# Substitutions in a nanobody directed at a Rieske domain

A tyrosine on one strand of the target, a Rieske domain-containing protein from Acidobacteriota, is the landmark of this site. Acidic residues lie near it, and the adjoining loops are rich in aromatic rings. The binder is a nanobody (VHH) of 126 residues.

Target sequence: MADFVKVADVSEVGPGSVKQITAKGKVIALCNVGGKFYALDNVCVHRGGPLSEGYLDGNKLECPWHAWQYDVHTGAVTFNPSAKVATYEVKVEGSEVLVAV

Starting nanobody: EVQLQASGGGLVQAGGSLRLSCAASGRTFDELTMAWFRQAPGKEREFVTAIGPEYDLTSYTDSVKGRFTISRDNAKNTVYLEMNSLKPEDTAVYYCATAERLGLFGLRNAERVEYWGQGTQVTVSS

Modelled complex:
């Protein structure tokens, strides 16, 4: 059963930014896309690169190692949707960002 | 360390074509995202195009889409820029560029570039 865990204040992750967070031992890339938050597992399926160190373009997050791109809604690799990372539900309560883990 | 050498510039009439080459030396070329930037007189360097190390992932600035094609030959450690339908506004010094651990989105910002090649002048006359 997943529980919501506070991982950040809204102010810590500006629009268009990505931040690494850890919740219950899971390392997660927390993305702010136009004020809406998305959470993806941080480990690129290609060779394990850290997605949180990449850049966003709209709803796509790019791994910095080999430029693999992920749809933040689904966690799927854009050019090969059968490859994906886990996603986590995110909610905002007041100024707090919470992730279900 | 990566060293980059761009070549292939010249004077061409509007509507013409040129092919630029950028030879890279050093290790790990086949893991690098490679980019072209250009600088017109009195302007800052601007992103033109980039190509990722795998899966033909490319990015182009809007003004060159459909006219310019970036490609790479990993066996020769070389990236190419094929420029067709050239316009006077394409006149600029063209630079190849890269950085370790940056993809297509990150490399769009010139301030994140770690390694610049020498420029090659492209002049398009009307």
């Amino acid at each position: 059963m997943a529980d919501f865990v506070k991982v950040a204040d809204v102010s810590e992750v500006g629009p268009g930014s990505v931040k690494q967070i850890t919740a219950k031992g899971k390392v997660i890339a927390l993305c702010n896309v136009g004020g809406k938050f998305y959470a993806l597992d941080n480990v690129c399926v290609h060779r394990g690169g850290p997605l949180s160190e990449g850049y966003l373009d709209g709803n796509k997050l790019e791994c910095p190692w080999h430029a693999w791109q992920y749809d933040v809604h689904t966690g799927a690799v854009t050019f090969n949707p059968s490859a994906k990372v886990a996603t986590y539900e995110v909610k905002v309560e007041g100024s707090e960002v919470l992730v279900a883990v | 360390e990566v060293q980059l050498q761009a070549s292939g510039g010249g004077l061409v009439q509007a509507g013409g074509s040129l092919r630029l080459s950028c030879a890279a030396s050093g290790r790990t070329f086949d893991e690098l995202t490679m980019a072209w930037f250009r600088q017109a007189p009195g302007k800052e360097r601007e992103f033109v195009t980039a190509i990722g190390p795998e899966y033909d992932l490319t990015s182009y600035t809007d003004s060159v889409k459909g006219r310019f094609t970036i490609s790479r030959d990993n066996a020769k450690n070389t990236v190419y820029l094929e420029m067709n339908s050239l316009k006077p506004e394409d006149t600029a010094v063209y630079y190849c560029a890269t950085a370790e651990r940056l993809g297509l989105f990150g490399l769009r910002n010139a301030e994140r570039v770690e390694y610049w090649g020498q420029g090659t002048q492209v002049t398009v006359s009307s």

All structures and effects come from computational prediction, with no laboratory measurement. Numbering is sequential along each chain and follows no antibody scheme. Initially, the binder's CDR2 faces target H46, H66, W68 and F79, while its CDR3 lies across target Y55, E62 and their neighbours. Every substitution is in the binder, and each variant is compared with the running best, at first the starting nanobody.

## 1. L104R

Predicted binding with L104R worsens sharply. In CDR3, L104 hydrogen-bonds through its backbone to target E62. Arginine might seem a good partner for that glutamate, but the variant cannot be placed reliably on the target. A long, charged side chain may fit poorly here, and the substitution is dropped.

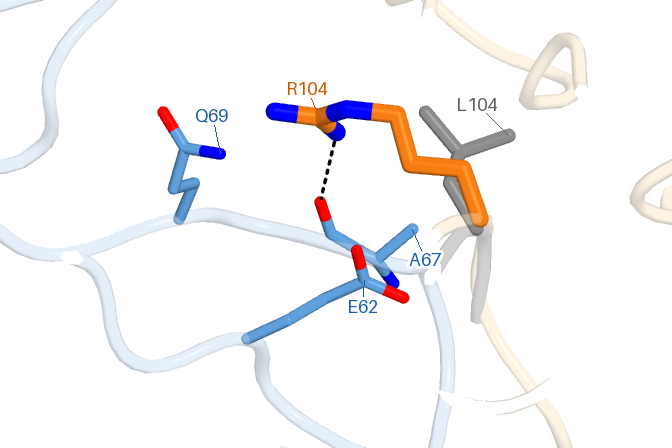
L104R beside target E62, A67 and Q69, with the old side chain gray, the new one orange and target residues blue. Throughout, dashed lines are the polar contacts of just the one model drawn; the description keeps to bonds found in a majority of the models.

## 2. L102I

Relative to the running best, L102I is predicted to favor complex formation. The CDR3 leucine rests against target Y55 and forms a backbone-to-backbone hydrogen bond with target P64. Isoleucine keeps the bond but loses the tyrosine contact, so the contacts do not explain the gain. This variant becomes the running best.

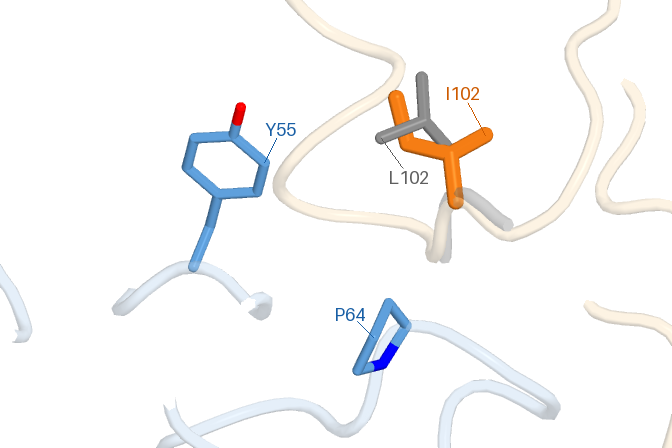
L102I with target Y55 and P64.

## 3. I102M

The I102M variant is expected to bind about as strongly as the running best. Flexible methionine retains the backbone bond to target P64 and reaches target Y55, while binder E31 gains a hydrogen bond to target H66. These additions bring no evident benefit, and I102 stays.

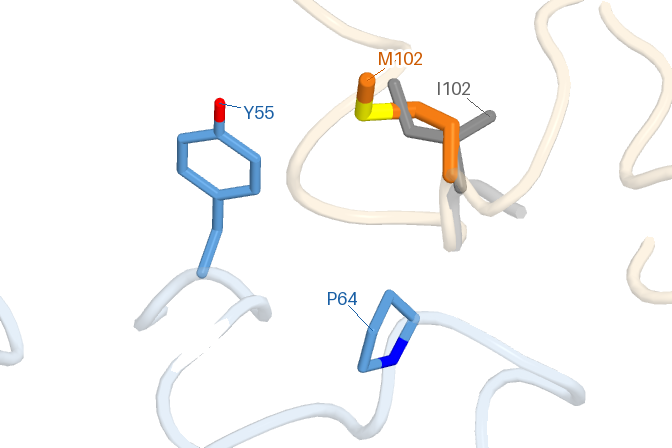
I102M with target Y55 and P64.

## 4. F105S

With F105S, computed affinity falls far below that of the running best. F105 in CDR3 nestles among target Y55, L56, D57, K60, E62 and Q69, and its backbone hydrogen-bonds to E62. Serine yields no dependable model of the complex, probably because a small polar group cannot replace the ring's broad contact surface. F105 is retained.

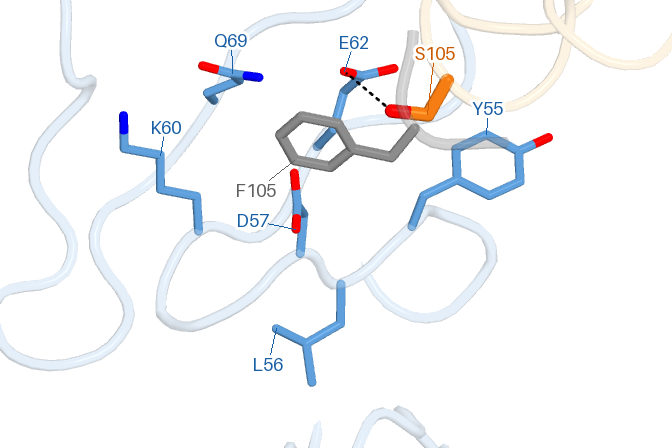
F105S with target Y55, L56, D57, K60, E62 and Q69.

## 5. G103D and R112Y

For G103D with R112Y, both in CDR3, the prediction is greatly reduced binding. G103 only grazes target E62, P64 and A67, while R112 lies against target Y55 and hydrogen-bonds to it. The variant's position on the target is uncertain. Aspartate could crowd the loop or repel E62, and tyrosine may not reproduce the arginine's bond, but the effects cannot be separated. Neither is kept.

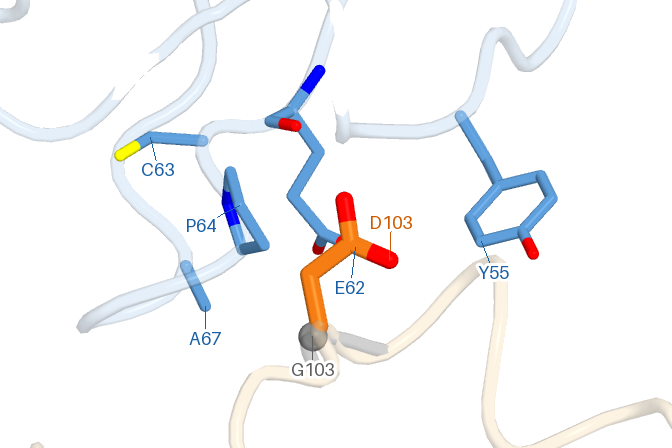
G103D near target Y55, E62, C63, P64 and A67, with the variant laid onto the earlier design's pose.

## 6. G103N and F105S

Modelled binding with G103N and F105S worsens markedly. No reliable arrangement emerges to replace the glycine's light contact with target E62, P64 and A67 or the ring's extensive packing. F105S alone already causes a large loss, so this variant says little about asparagine at 103. Both are discarded.

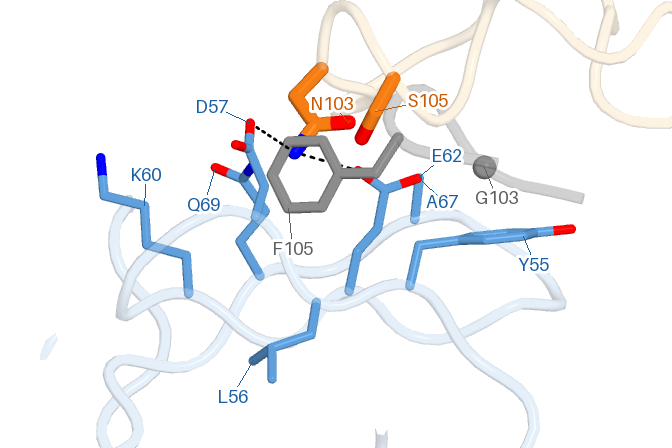
G103N and F105S with target Y55, L56, D57, K60, E62, A67 and Q69.

## 7. Y55G

Compared with the running best, Y55G in CDR2 is predicted to favor complex formation. The binder's tyrosine leans on target W68 and F79, whereas glycine makes no persistent contact. Its neighbours gain contacts instead: binder E54 meets target H66, and binder L57 meets target A67 and W68. Removing the ring may let the loop settle more comfortably. Y55G is carried forward.

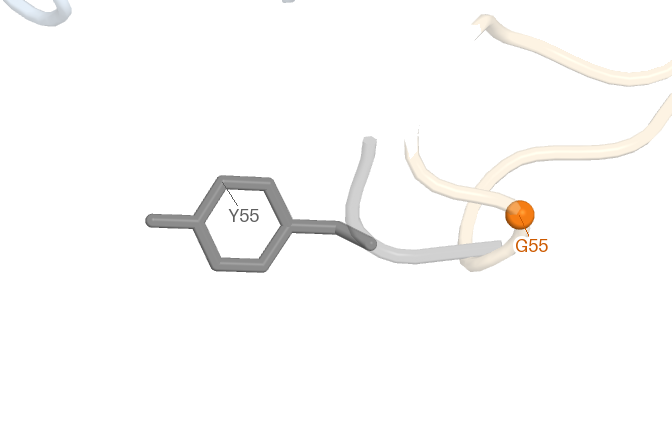
Y55G, with the old binder laid onto the new pose and no target residue near enough to draw.

## 8. P53T and G103A

The variant with P53T and G103A is expected to bind much less strongly. P53 in CDR2 sits against target H66, and G103 brushes target E62, C63, P64 and A67. The altered binder finds no convincing placement. Proline restrains a backbone and glycine permits unusual turns, so either substitution could distort its loop. Neither is isolated, and neither is adopted.

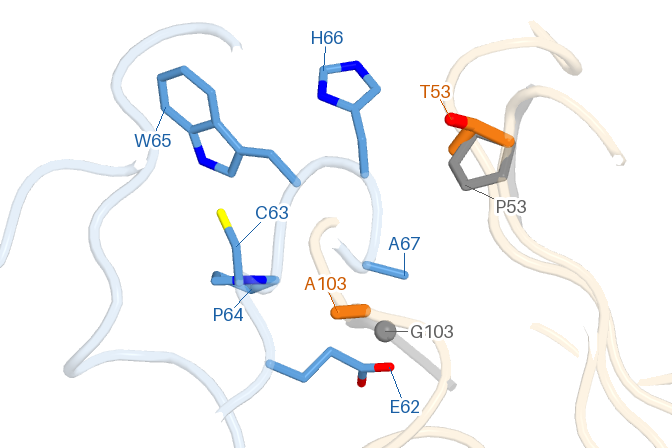
P53T and G103A with target E62, C63, P64, W65, H66 and A67, the variant laid onto the earlier design's pose.

## 9. F105N and G106F

With F105N and G106F in CDR3, predicted affinity drops steeply. F105 fills the patch around target Y55, E62 and Q69, while G106 skims Y55 and E62. The modelled complex becomes unreliable, suggesting that a ring one position along cannot stand in for F105, although bulk at 106 could also be harmful in itself. The running best is unchanged.

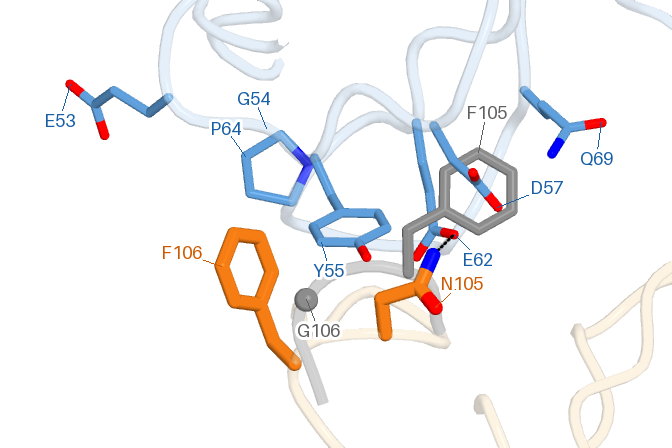
F105N and G106F with target E53, G54, Y55, D57, E62, P64 and Q69.

## 10. G52S

For G52S, the prediction is enhanced binding. The CDR2 glycine has no lasting contact with the target, and serine comes just within reach of target H66 and A67. So light a touch explains little, though serine may also steady the loop by limiting backbone freedom. G52S joins the running best.

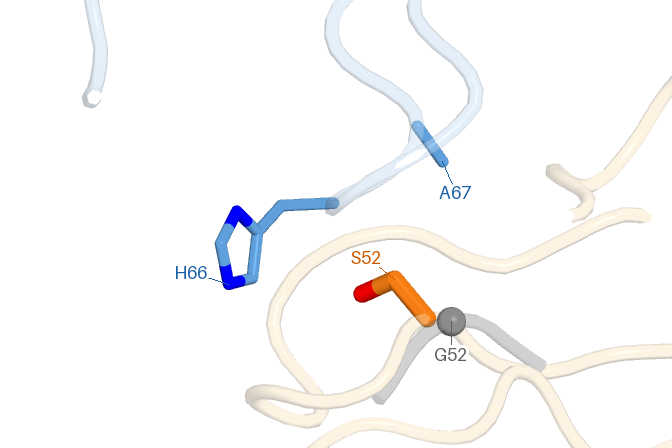
G52S with target H66 and A67.

## 11. L57A

Computed binding with L57A worsens substantially. L57 in CDR2 covers target A67, W68 and F79, and alanine holds none of these contacts. Binder L104 also loses touch with target A67. This largely nonpolar patch appears to need a hydrophobic side chain long enough to reach it, and L57 stays.

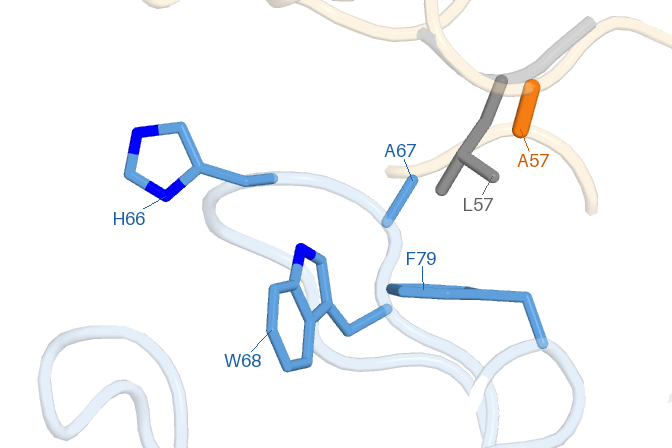
L57A with target H66, A67, W68 and F79.

## 12. E54S

Against the running best, E54S is predicted to disfavor complex formation. At this stage E54 in CDR2 forms a salt bridge with target R47 and lies against target H66. Serine, short and neutral, sustains neither interaction. Binder E31 gains a hydrogen bond to H66, but binder L57 parts from target W68 and binder L104 from target A67. Glutamate's reach and charge probably suit this loop, and E54 is kept.

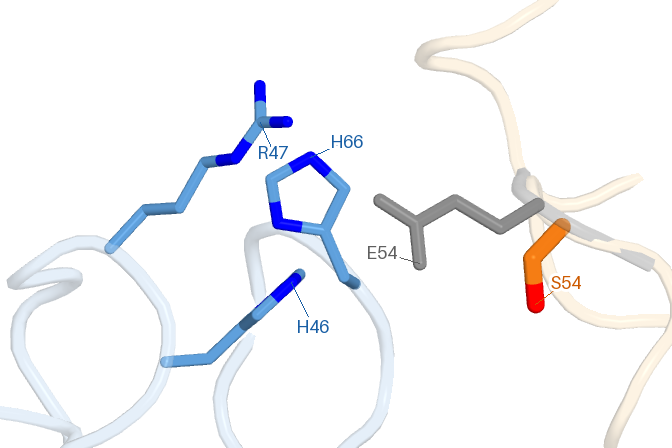
E54S with target H46, R47 and H66.

## 13. I102L

The I102L variant, which restores the starting residue, is expected to bind less strongly. In the current background, both isomers touch target Y55 and keep the backbone bond to target P64. The preference for isoleucine agrees with variant 2, and again the contacts do not account for it. I102 remains.

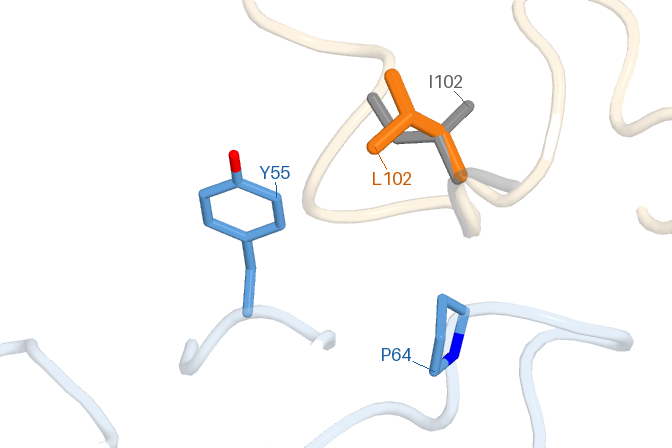
I102L with target Y55 and P64.

## 14. D56I and L104I

With D56I and L104I, predicted affinity rises above that of the running best. D56 in CDR2 has no stable contact, whereas I56 lies against target F79, a natural partner for a hydrophobic group. I104 keeps the backbone bond to target E62 but gives up the leucine's contact with target A67.

Nearby, binder E54 gains a hydrogen bond to target W68, and binder L57 exchanges target A67 and W68 for Q69. The new F79 contact is a plausible contributor, but neither substitution is tested alone. Both are carried forward.

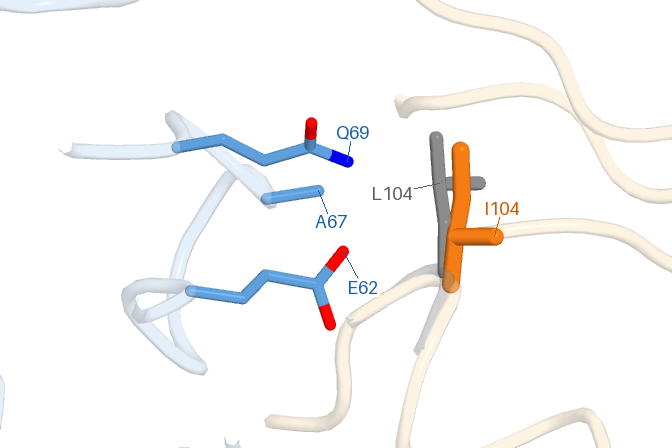
L104I with target E62, A67 and Q69.

## 15. L57F and F105L

For L57F with F105L, the prediction is much weaker binding. F57 adds target A67 and W68 to the leucine's contacts with Q69 and F79. L105 retains target Y55, D57 and E62, including the backbone bond, but loses L56, K60 and Q69. Thinner packing at 105 would fit the earlier results, although F57 may share responsibility. The pair is discarded.

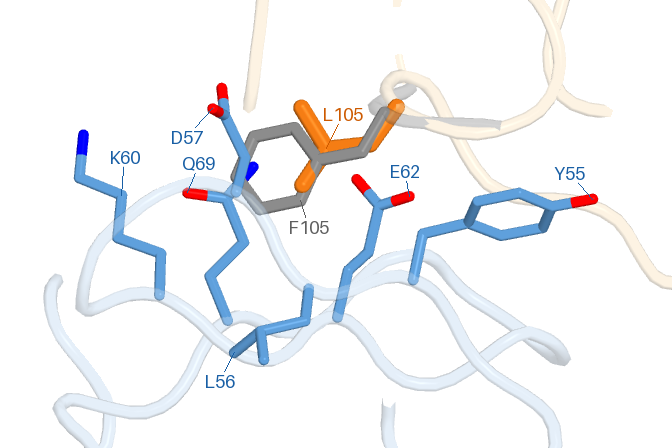
F105L with target Y55, L56, D57, K60, E62 and Q69.

## 16. F105Y

Predicted binding with F105Y worsens. Tyrosine preserves all of the phenylalanine's contacts and adds a hydrogen bond to target Q69, so no lost contact explains the decline. The new bond may fail to repay the cost of stripping water from the hydroxyl. F105 is retained.

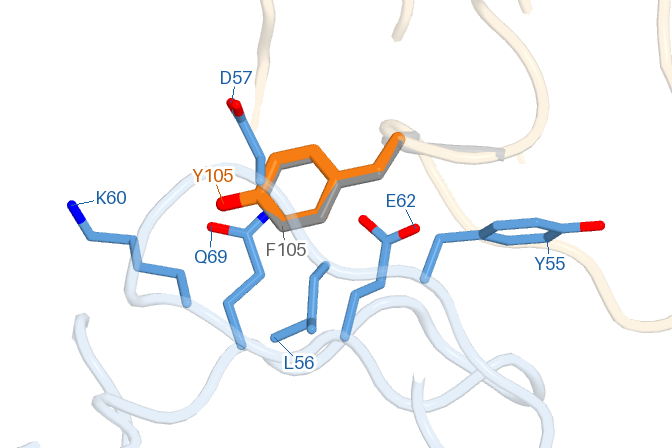
F105Y with target Y55, L56, D57, K60, E62 and Q69.

## The resulting design

Variant 14 is the overall best, carrying G52S, Y55G, D56I, L102I and L104I. Its interface is modelled with confidence, and it is predicted to bind far better than the starting nanobody.

Final sequence: EVQLQASGGGLVQAGGSLRLSCAASGRTFDELTMAWFRQAPGKEREFVTAISPEGILTSYTDSVKGRFTISRDNAKNTVYLEMNSLKPEDTAVYYCATAERIGIFGLRNAERVEYWGQGTQVTVSS

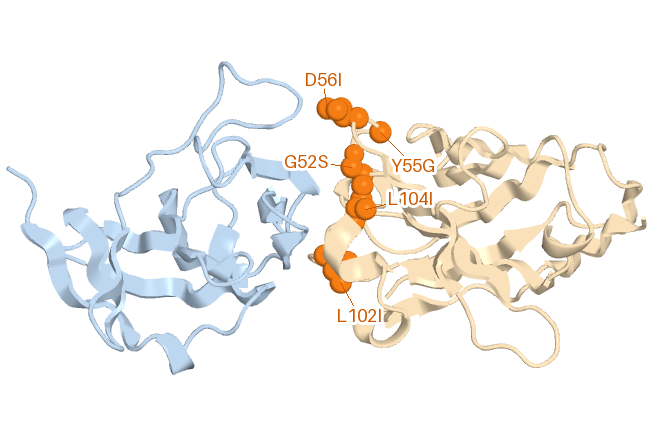
The final complex, with the target pale blue, the binder pale orange and side chains that differ from the start as orange spheres.

## What the predictions favor at this site

In CDR3, the predictions favor phenylalanine at 105, set among target Y55, L56, D57, K60, E62 and Q69. Isoleucine or methionine suits 102, whose backbone bonds to target P64, and a branched hydrophobic residue suits 104, whose backbone bonds to target E62. Binder R101, R108 and R112 engage target W65, D57 and Y55 respectively, though none is varied alone.

In CDR2, they favor leucine at 57 against target F79, with isoleucine at 56 as a plausible companion. Glutamate at 54 supplies hydrogen bonds to target H46 and W68, while P53 rests on target H66. Serine at 52 and glycine at 55 are preferred to the starting residues.

The substitutions to avoid are serine or tyrosine at 105, arginine at 104, and shortening of the side chains at 54 or 57. Keeping P53, G103 and G106 is prudent, although the evidence comes only from paired substitutions. Extra contacts alone are a poor guide to predicted affinity at this site.